The binder covered a surface of loops on an acetyltransferase from Capnocytophaga, where exposed aliphatic side chains lay among serine, threonine, asparagine and glutamine residues. The starting design was a helical minibinder of 94 residues.

Target sequence: MKEEIYIFGASGYAKETALLIQKIEEYTIKAFVDKDTKENNFISVNGYTYPIISEAHFYEICQYNKPNAVISIADASIVNNILNRFQDYCNFPNIIHPSSTFKGTYSIGIGNIIAYDCIFTEDVKVGSFNRFNMRITIGHDTTIGNNNHFNPLVSIAGNVKIGNNNLFGVNAVVLQNISIADNNIIGATSLVVKNIVKKGTYFGIPAKKLDI

Starting binder sequence: MTEEELGEMLREVVEGQAEYLYQVIAEEGLESFEEFEEDEKYQEMIALYRKALAAQRGQLGAVAEELTLEELIERIKELAEEEFEEQLEEYRAS

In silico complex, binder last:
Amino acid sequence: MKEEIYIFGASGYAKETALLIQKIEEYTIKAFVDKDTKENNFISVNGYTYPIISEAHFYEICQYNKPNAVISIADASIVNNILNRFQDYCNFPNIIHPSSTFKGTYSIGIGNIIAYDCIFTEDVKVGSFNRFNMRITIGHDTTIGNNNHFNPLVSIAGNVKIGNNNLFGVNAVVLQNISIADNNIIGATSLVVKNIVKKGTYFGIPAKKLDI
Amino acid sequence: MTEEELGEMLREVVEGQAEYLYQVIAEEGLESFEEFEEDEKYQEMIALYRKALAAQRGQLGAVAEELTLEELIERIKELAEEEFEEQLEEYRAS
């Protein structure tokens, strides 16, 4: 019997998460949750149609039970805002496509989304509310904090330490023994060769902080 | 970009891994680049450089566009050997 789940977000990324959930068949999607409700709002994914309900409506649902939810939003500040209001009222299971593999010893928190064909190797530690799109590779002894967003094809080498609230652009590469602090954006196709300590946007080969 | 500027950028990319190379030498007791070259850590490092350069080669300028990806990787390998030898020498002196 499938459990019900709600999806925070109503964007293209939320459609990708819905498709992922449909394919793993562990949950039945009950509704999408969006900040504002419009009458007769619906979203269609792969031939199935789902209502979009307001956060206020979803909050009322939470008063009667503790529903399952997943947060399918790339923006870390929006995710944190939702967690501040809902973390104690929902269960946040990990949503993991079965094609993704943990090759060895690992630990993982809650509320993570792991899409197709990701590979995690030996002694990897993953926190909570991270979003791994398709074909992400994570090297041995790497530690990942919370609420990071990894766009497709990102490669993280071994013994890397990644903090919180970082966004990695498509096909970014992080070399071995690198530490990345919090609240950084790594541009698409960038190659990170040195530790990233100061908050900023980093781009290029080698990746360098953009001067804004 | 000039040939000299490309060379400097590739060197900067490899030099970013100096501390990693020192650690591998110490941890595995490596005594030569030939030992490292056969190590899976070297192969993984080269694969990551290849992935990054393949994605952006055309954006590195006209000089880089005149080189094949394989030629760029060979330059990276030469620089990686130079960096490894520097770290090996430093380790032996410590």

From the binder's helix 1, M9, V13 and Q17 lay along a nonpolar patch formed by target L175, L191, I205 and P206. Binder E12 made a salt bridge with target K208, while binder Y20 and Q23 met the polar edge at target Q176 and N177. From helix 3, L48, Y49 and A52 covered target V173, L175 and L191, and binder K51 and Q56 supplied hydrogen bonds.

All structures and effects were computed, not measured, with each outcome drawn from a comparison of predicted interfaces. Each trial was built on, and compared with, the best design so far.

In trial 1, Y20S gave a much poorer predicted binder than the starting design. The tyrosine in helix 1 had rested against target Q176 and N177, and with serine the binder could not be placed reliably. A broad aromatic ring probably covered these amide-bearing residues in a way that a short side chain could not.

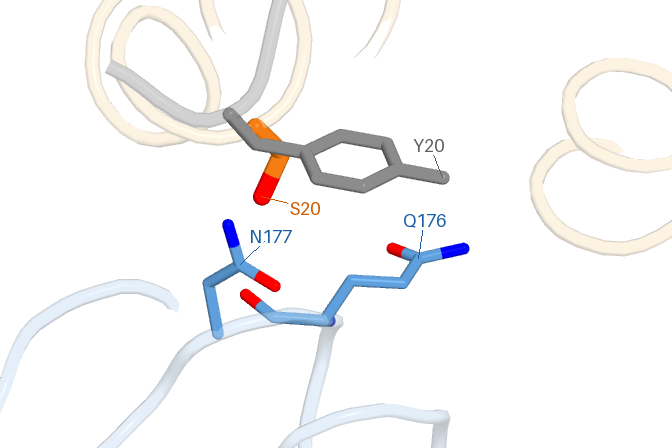
Y20S overlaid on the earlier pose beside target Q176 and N177, with the old side chain gray, the new one orange and target residues blue. Here and below, any dashes link polar atoms that lie close in one sampled model; the discussion ignores those that don't recur across predictions.

Trial 2 introduced V13L + A80L, and the design ranked higher. In helix 1, leucine met the same target residues as valine had, L191, I205 and P206, whereas position 80 in helix 5 had no consistent contact before or after. The contacts did not reveal which replacement mattered. Both were carried forward.

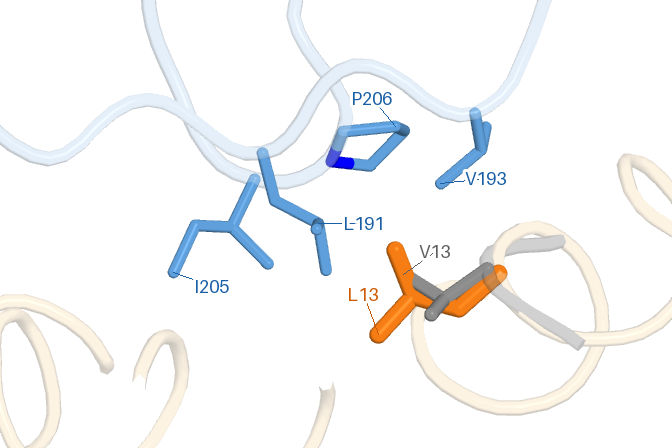
V13L beside target L191, V193, I205 and P206.

With Y22F + Q56A + A62P, trial 3 outperformed the best design so far in silico, and all three replacements were kept. Binder Q56 had hydrogen-bonded to the side chain and backbone of target T189, while alanine retained only the contact with target I205. Positions 22 in helix 1 and 62 in helix 4 stayed off the interface. Those hydrogen bonds therefore appeared dispensable, although the gain could not be assigned to any one replacement.

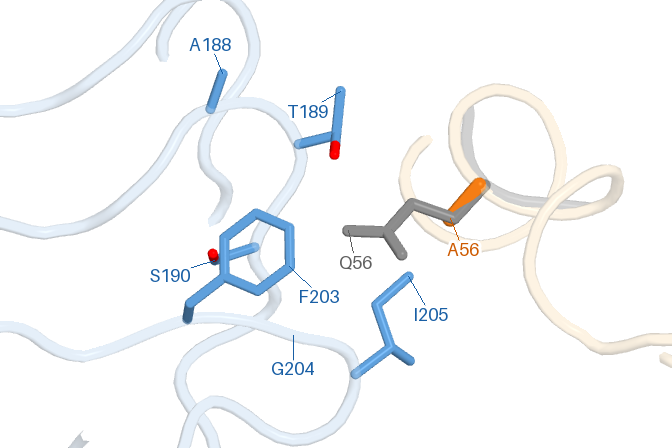
Q56A near target T189, F203 and I205.

Trial 4, G7A + Q23E + K51I, ranked far lower and yielded no dependable complex. Binder K51 had hydrogen-bonded to target S155, N171 and the backbone of L153, which an isoleucine side chain cannot do. Q23E put a charge on the residue that had bonded to target N177, and G7 in helix 1 had no regular target partner. Either polar change could have been responsible.

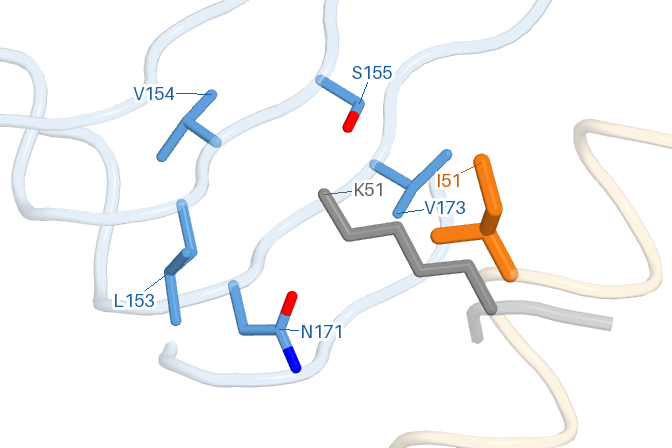
K51I among target L153, S155, N171 and V173.

E65R, in trial 5, made the design much less likely to bind, by the model. Binder E65 sat in helix 4 without a persistent target contact, yet reversing its charge left the binding arrangement uncertain. The interface contacts did not explain this result.

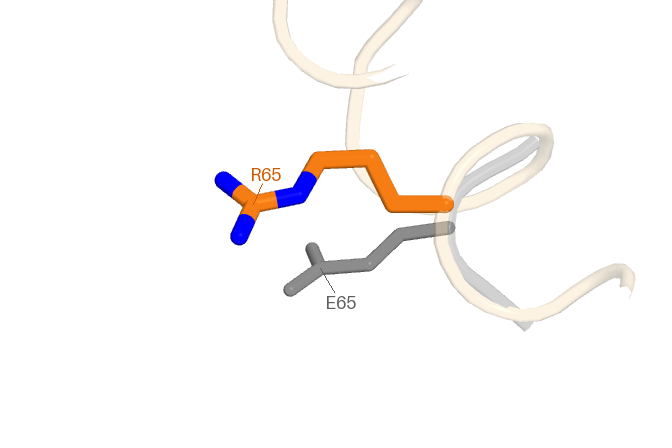
E65R overlaid on the earlier pose, with no target residue near enough to draw.

In trial 6, A52S was predicted to bind far worse. The alanine in helix 3 had nestled against target V173 and L191, and the serine variant had no well-defined placement. Burying a hydroxyl between nonpolar side chains, without a hydrogen-bond partner to replace water, was a plausible cause.

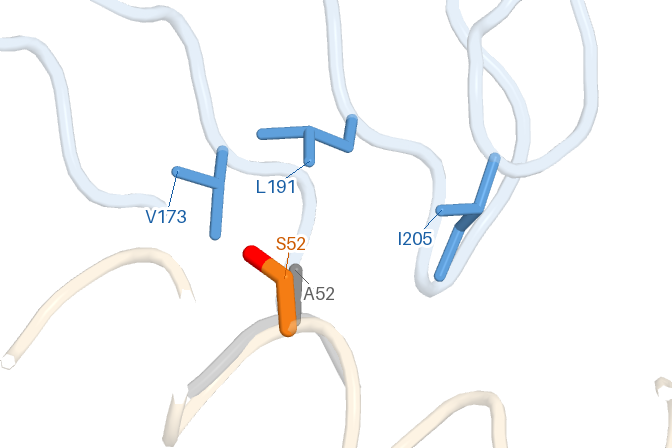
A52S superimposed on the earlier pose near target V173, L191 and I205.

The Q17Y + Q23E + K51A design of trial 7 underperformed severely in silico, and its position on the target was unresolved. Tyrosine added bulk where binder Q17 had met target L175, glutamate altered the partner of target N177, and alanine removed the amino group that had reached target L153, S155 and N171. As in trial 4, positions 23 and 51 changed together, so their effects could not be separated.

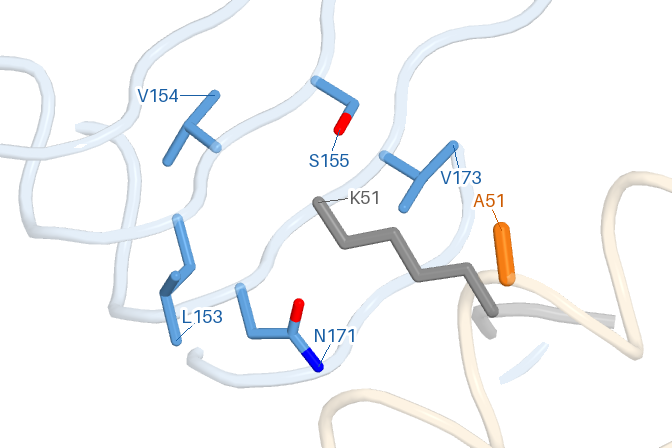
K51A facing target L153, S155, N171 and V173.

Trial 8 combined L48F + K51I and ranked much lower, with no reliable bound structure. Binder L48 had lain against target V173 and L175, where a rigid phenyl ring may have fitted poorly. The lysine's hydrogen bonds were again removed, this time with binder Q23 intact, which strengthened the case for K51 without isolating it.

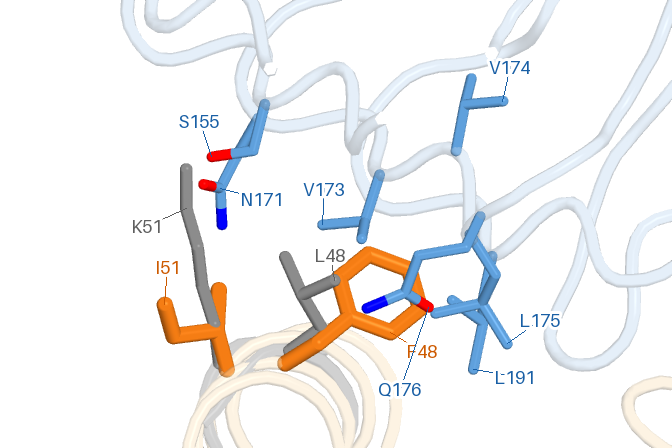
L48F + K51I overlaid on the earlier pose near target S155, N171, V173 and L175.

In trial 9, Q17M produced a better predicted binder and was carried forward. Glutamine had contacted only target L175, whereas methionine also reached target Q176 and V193. Its flexible, nonpolar chain probably suited the leucine and valine better than an amide did. Elsewhere, binder E44 gained a hydrogen bond to target Q176 and binder L48 gained contact with target A157, suggesting that helix 3 had also settled more closely.

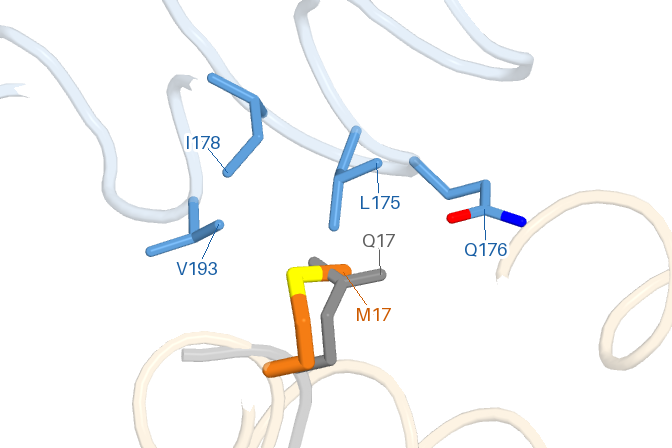
Q17M beside target L175, Q176, I178 and V193.

Trial 10 changed the same position with M17V, and the design was predicted to bind much worse. Valine only grazed target L175 and no longer reached Q176 or V193, while binder E44 lost its hydrogen bond and packing with target Q176. Nonpolar character alone seemed insufficient, and the site apparently also required reach.

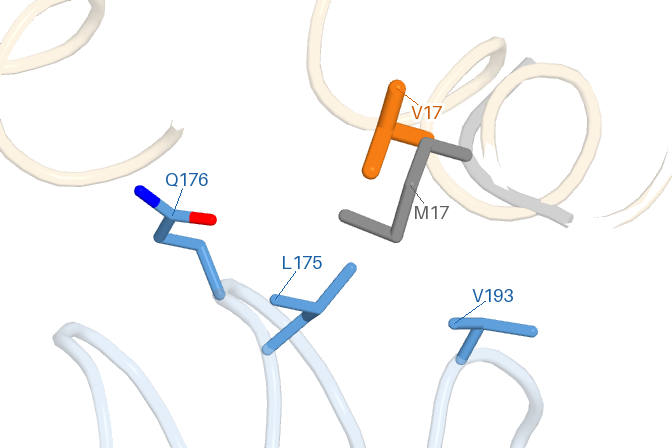
M17V beside target L175, Q176 and V193.

Q23T + A52Y, in trial 11, left the design far less likely to bind, by the model, and no trustworthy pose emerged. Threonine may have been too short to preserve the hydrogen bond to target N177. Tyrosine probably crowded target V173 and L191, which a methyl group had already reached. Their contributions could not be distinguished.

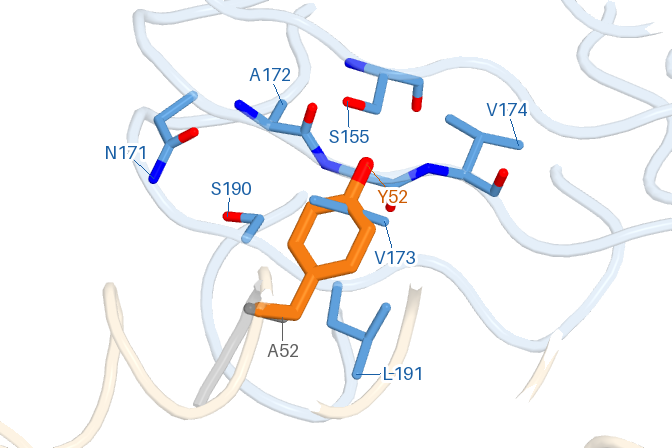
A52Y superimposed on the earlier pose near target N171, V173 and L191.

In trial 12, K41N ranked far lower, and the complex became uncertain. Binder K41, in helix 3, had hydrogen-bonded to target Q176 through its backbone, so the contact did not directly explain a need for lysine. Asparagine is less favorable in helices and might have disturbed the local backbone.

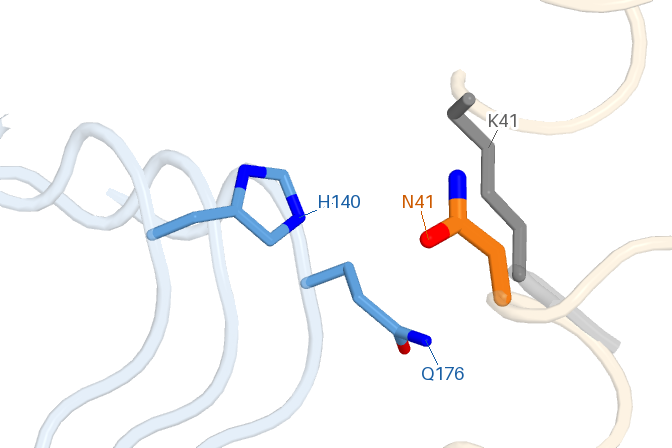
K41N overlaid on the earlier pose near target H140 and Q176.

Trial 13, E12V + K41Q + L53K, gave a much poorer predicted binder that could not be positioned with confidence. Binder E12 had lain against target P206 and paired with K208, a salt bridge unavailable to valine. L53K introduced a charge in helix 3 where leucine had brushed target I205, and K41Q changed the residue whose backbone met target Q176. Any of these could have contributed.

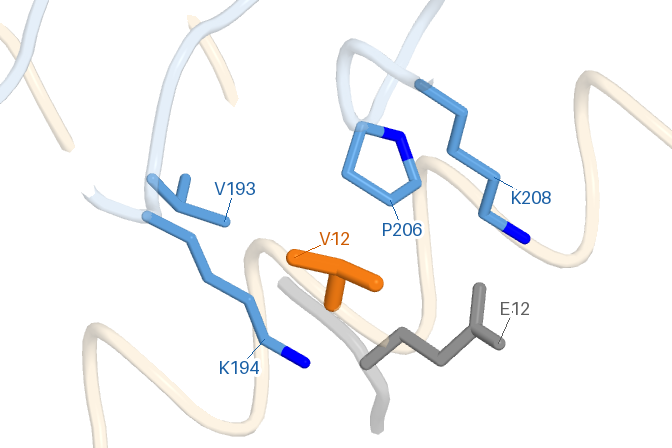
E12V superimposed on the earlier pose near target K194, P206 and K208.

In trial 14, L13V restored the starting residue and left the ranking essentially unchanged. Valine contacted target L191, I205 and P206 as leucine had, although binder M17 lost its contact with target Q176. Either aliphatic residue appeared adequate in this background, which cautioned against crediting the gain in trial 2 to V13L alone. Leucine was retained.

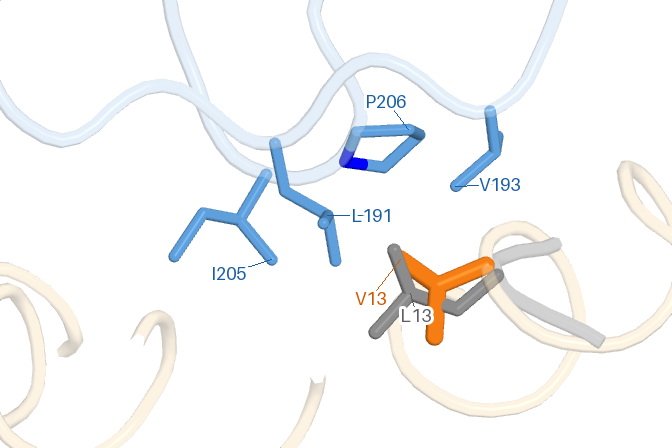
L13V against target L191, V193, I205 and P206.

The Q23T + A56L design of trial 15 underperformed by a wide margin in silico and had no dependable placement. Threonine again shortened the partner of target N177, while leucine enlarged the side chain beside target I205. Because glutamine had been accommodated at binder position 56 earlier, size alone was an incomplete explanation. Leucine's branched shape or the change at position 23 may have mattered.

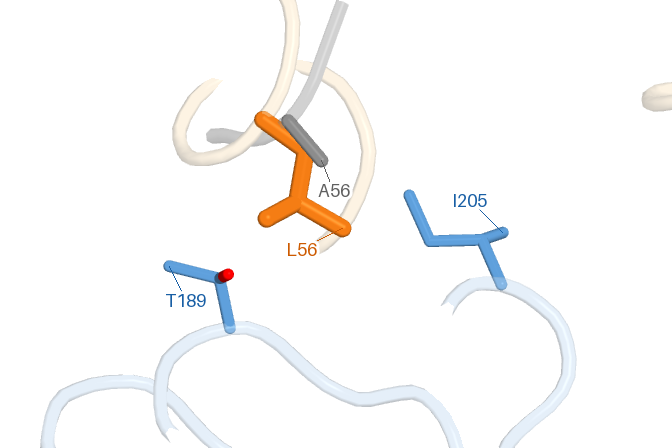
A56L near target T189 and I205.

Trial 16 introduced Q59I, which was predicted to bind far worse. Binder Q59, in helix 3, had made only glancing contact with target T189 and F203, yet the variant lacked a clear bound arrangement. Such slight contacts did not account for so large a loss.

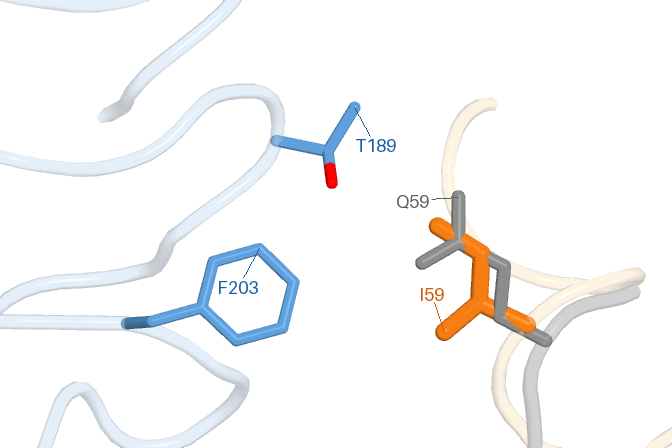
Q59I overlaid on the earlier pose beside target T189 and F203.

With E44N, trial 17 ranked lower. From helix 3, the glutamate had hydrogen-bonded to the backbone of target G158 and to target Q176, against which it also rested. Asparagine kept only a marginal contact with Q176, presumably because the shorter, neutral side chain could not bridge the two loops.

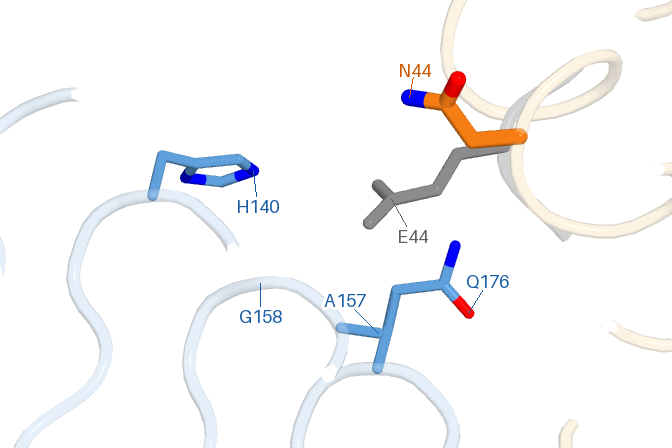
E44N among target H140, A157, G158 and Q176.

Trial 18 repeated A52S, now in the design carrying M17, and gave a much poorer predicted binder. Alanine had still been in contact with target V173 and L191, and serine again left the pose unresolved. The same result in two backgrounds supported the inference that this site disfavored a hydroxyl.

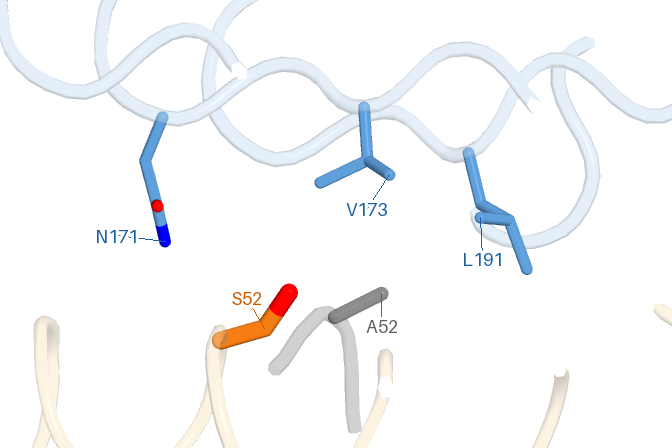
A52S beside target N171, V173 and L191.

The best design overall was that of trial 9, which carried V13L + Q17M + Y22F + Q56A + A62P + A80L. It ranked far higher than the starting design, and its interface was predicted with confidence.

Final binder sequence: MTEEELGEMLRELVEGMAEYLFQVIAEEGLESFEEFEEDEKYQEMIALYRKALAAARGQLGPVAEELTLEELIERIKELLEEEFEEQLEEYRAS

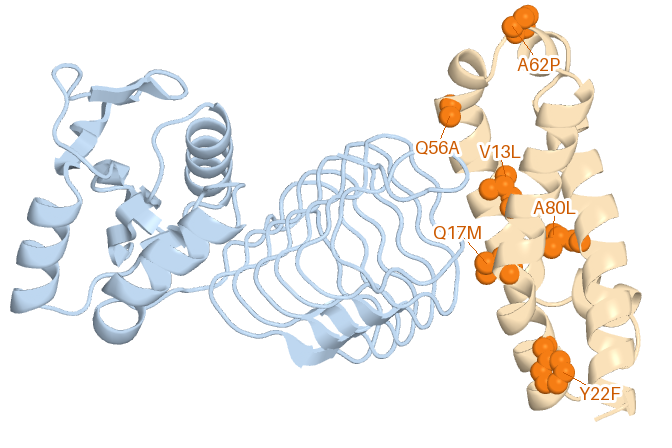
The whole final complex, with the target pale blue, the binder pale orange and side chains that differ from the start shown as orange spheres.

Taken together, the predictions favored a binder that covered target V173, L175, L191, V193, I205 and P206 with nonpolar side chains of suitable length. The clearest preferences were for a long, flexible methionine at binder position 17 and for alanine over serine at 52, while position 13 accepted leucine or valine. Binder M9, L48, Y49 and A56 completed this face, although none was varied alone.

Around that center, the predictions favored an aromatic Y20 against target Q176 and N177, and a glutamate at 44 able to reach target G158 and Q176. The best design also kept binder K51 bonded to target L153, S155 and N171, binder Q23 bonded to target N177, and binder E12 paired with target K208, though the losses at these three positions all came from combined replacements. The changes to avoid, by the model, were shortening the side chains at 17, 20 or 44, adding polarity or probably bulk at 52, and, less certainly, removing those polar partners. K41N, Q59I and E65R were also strongly disfavored, so a side chain with little or no target contact was not necessarily free to change.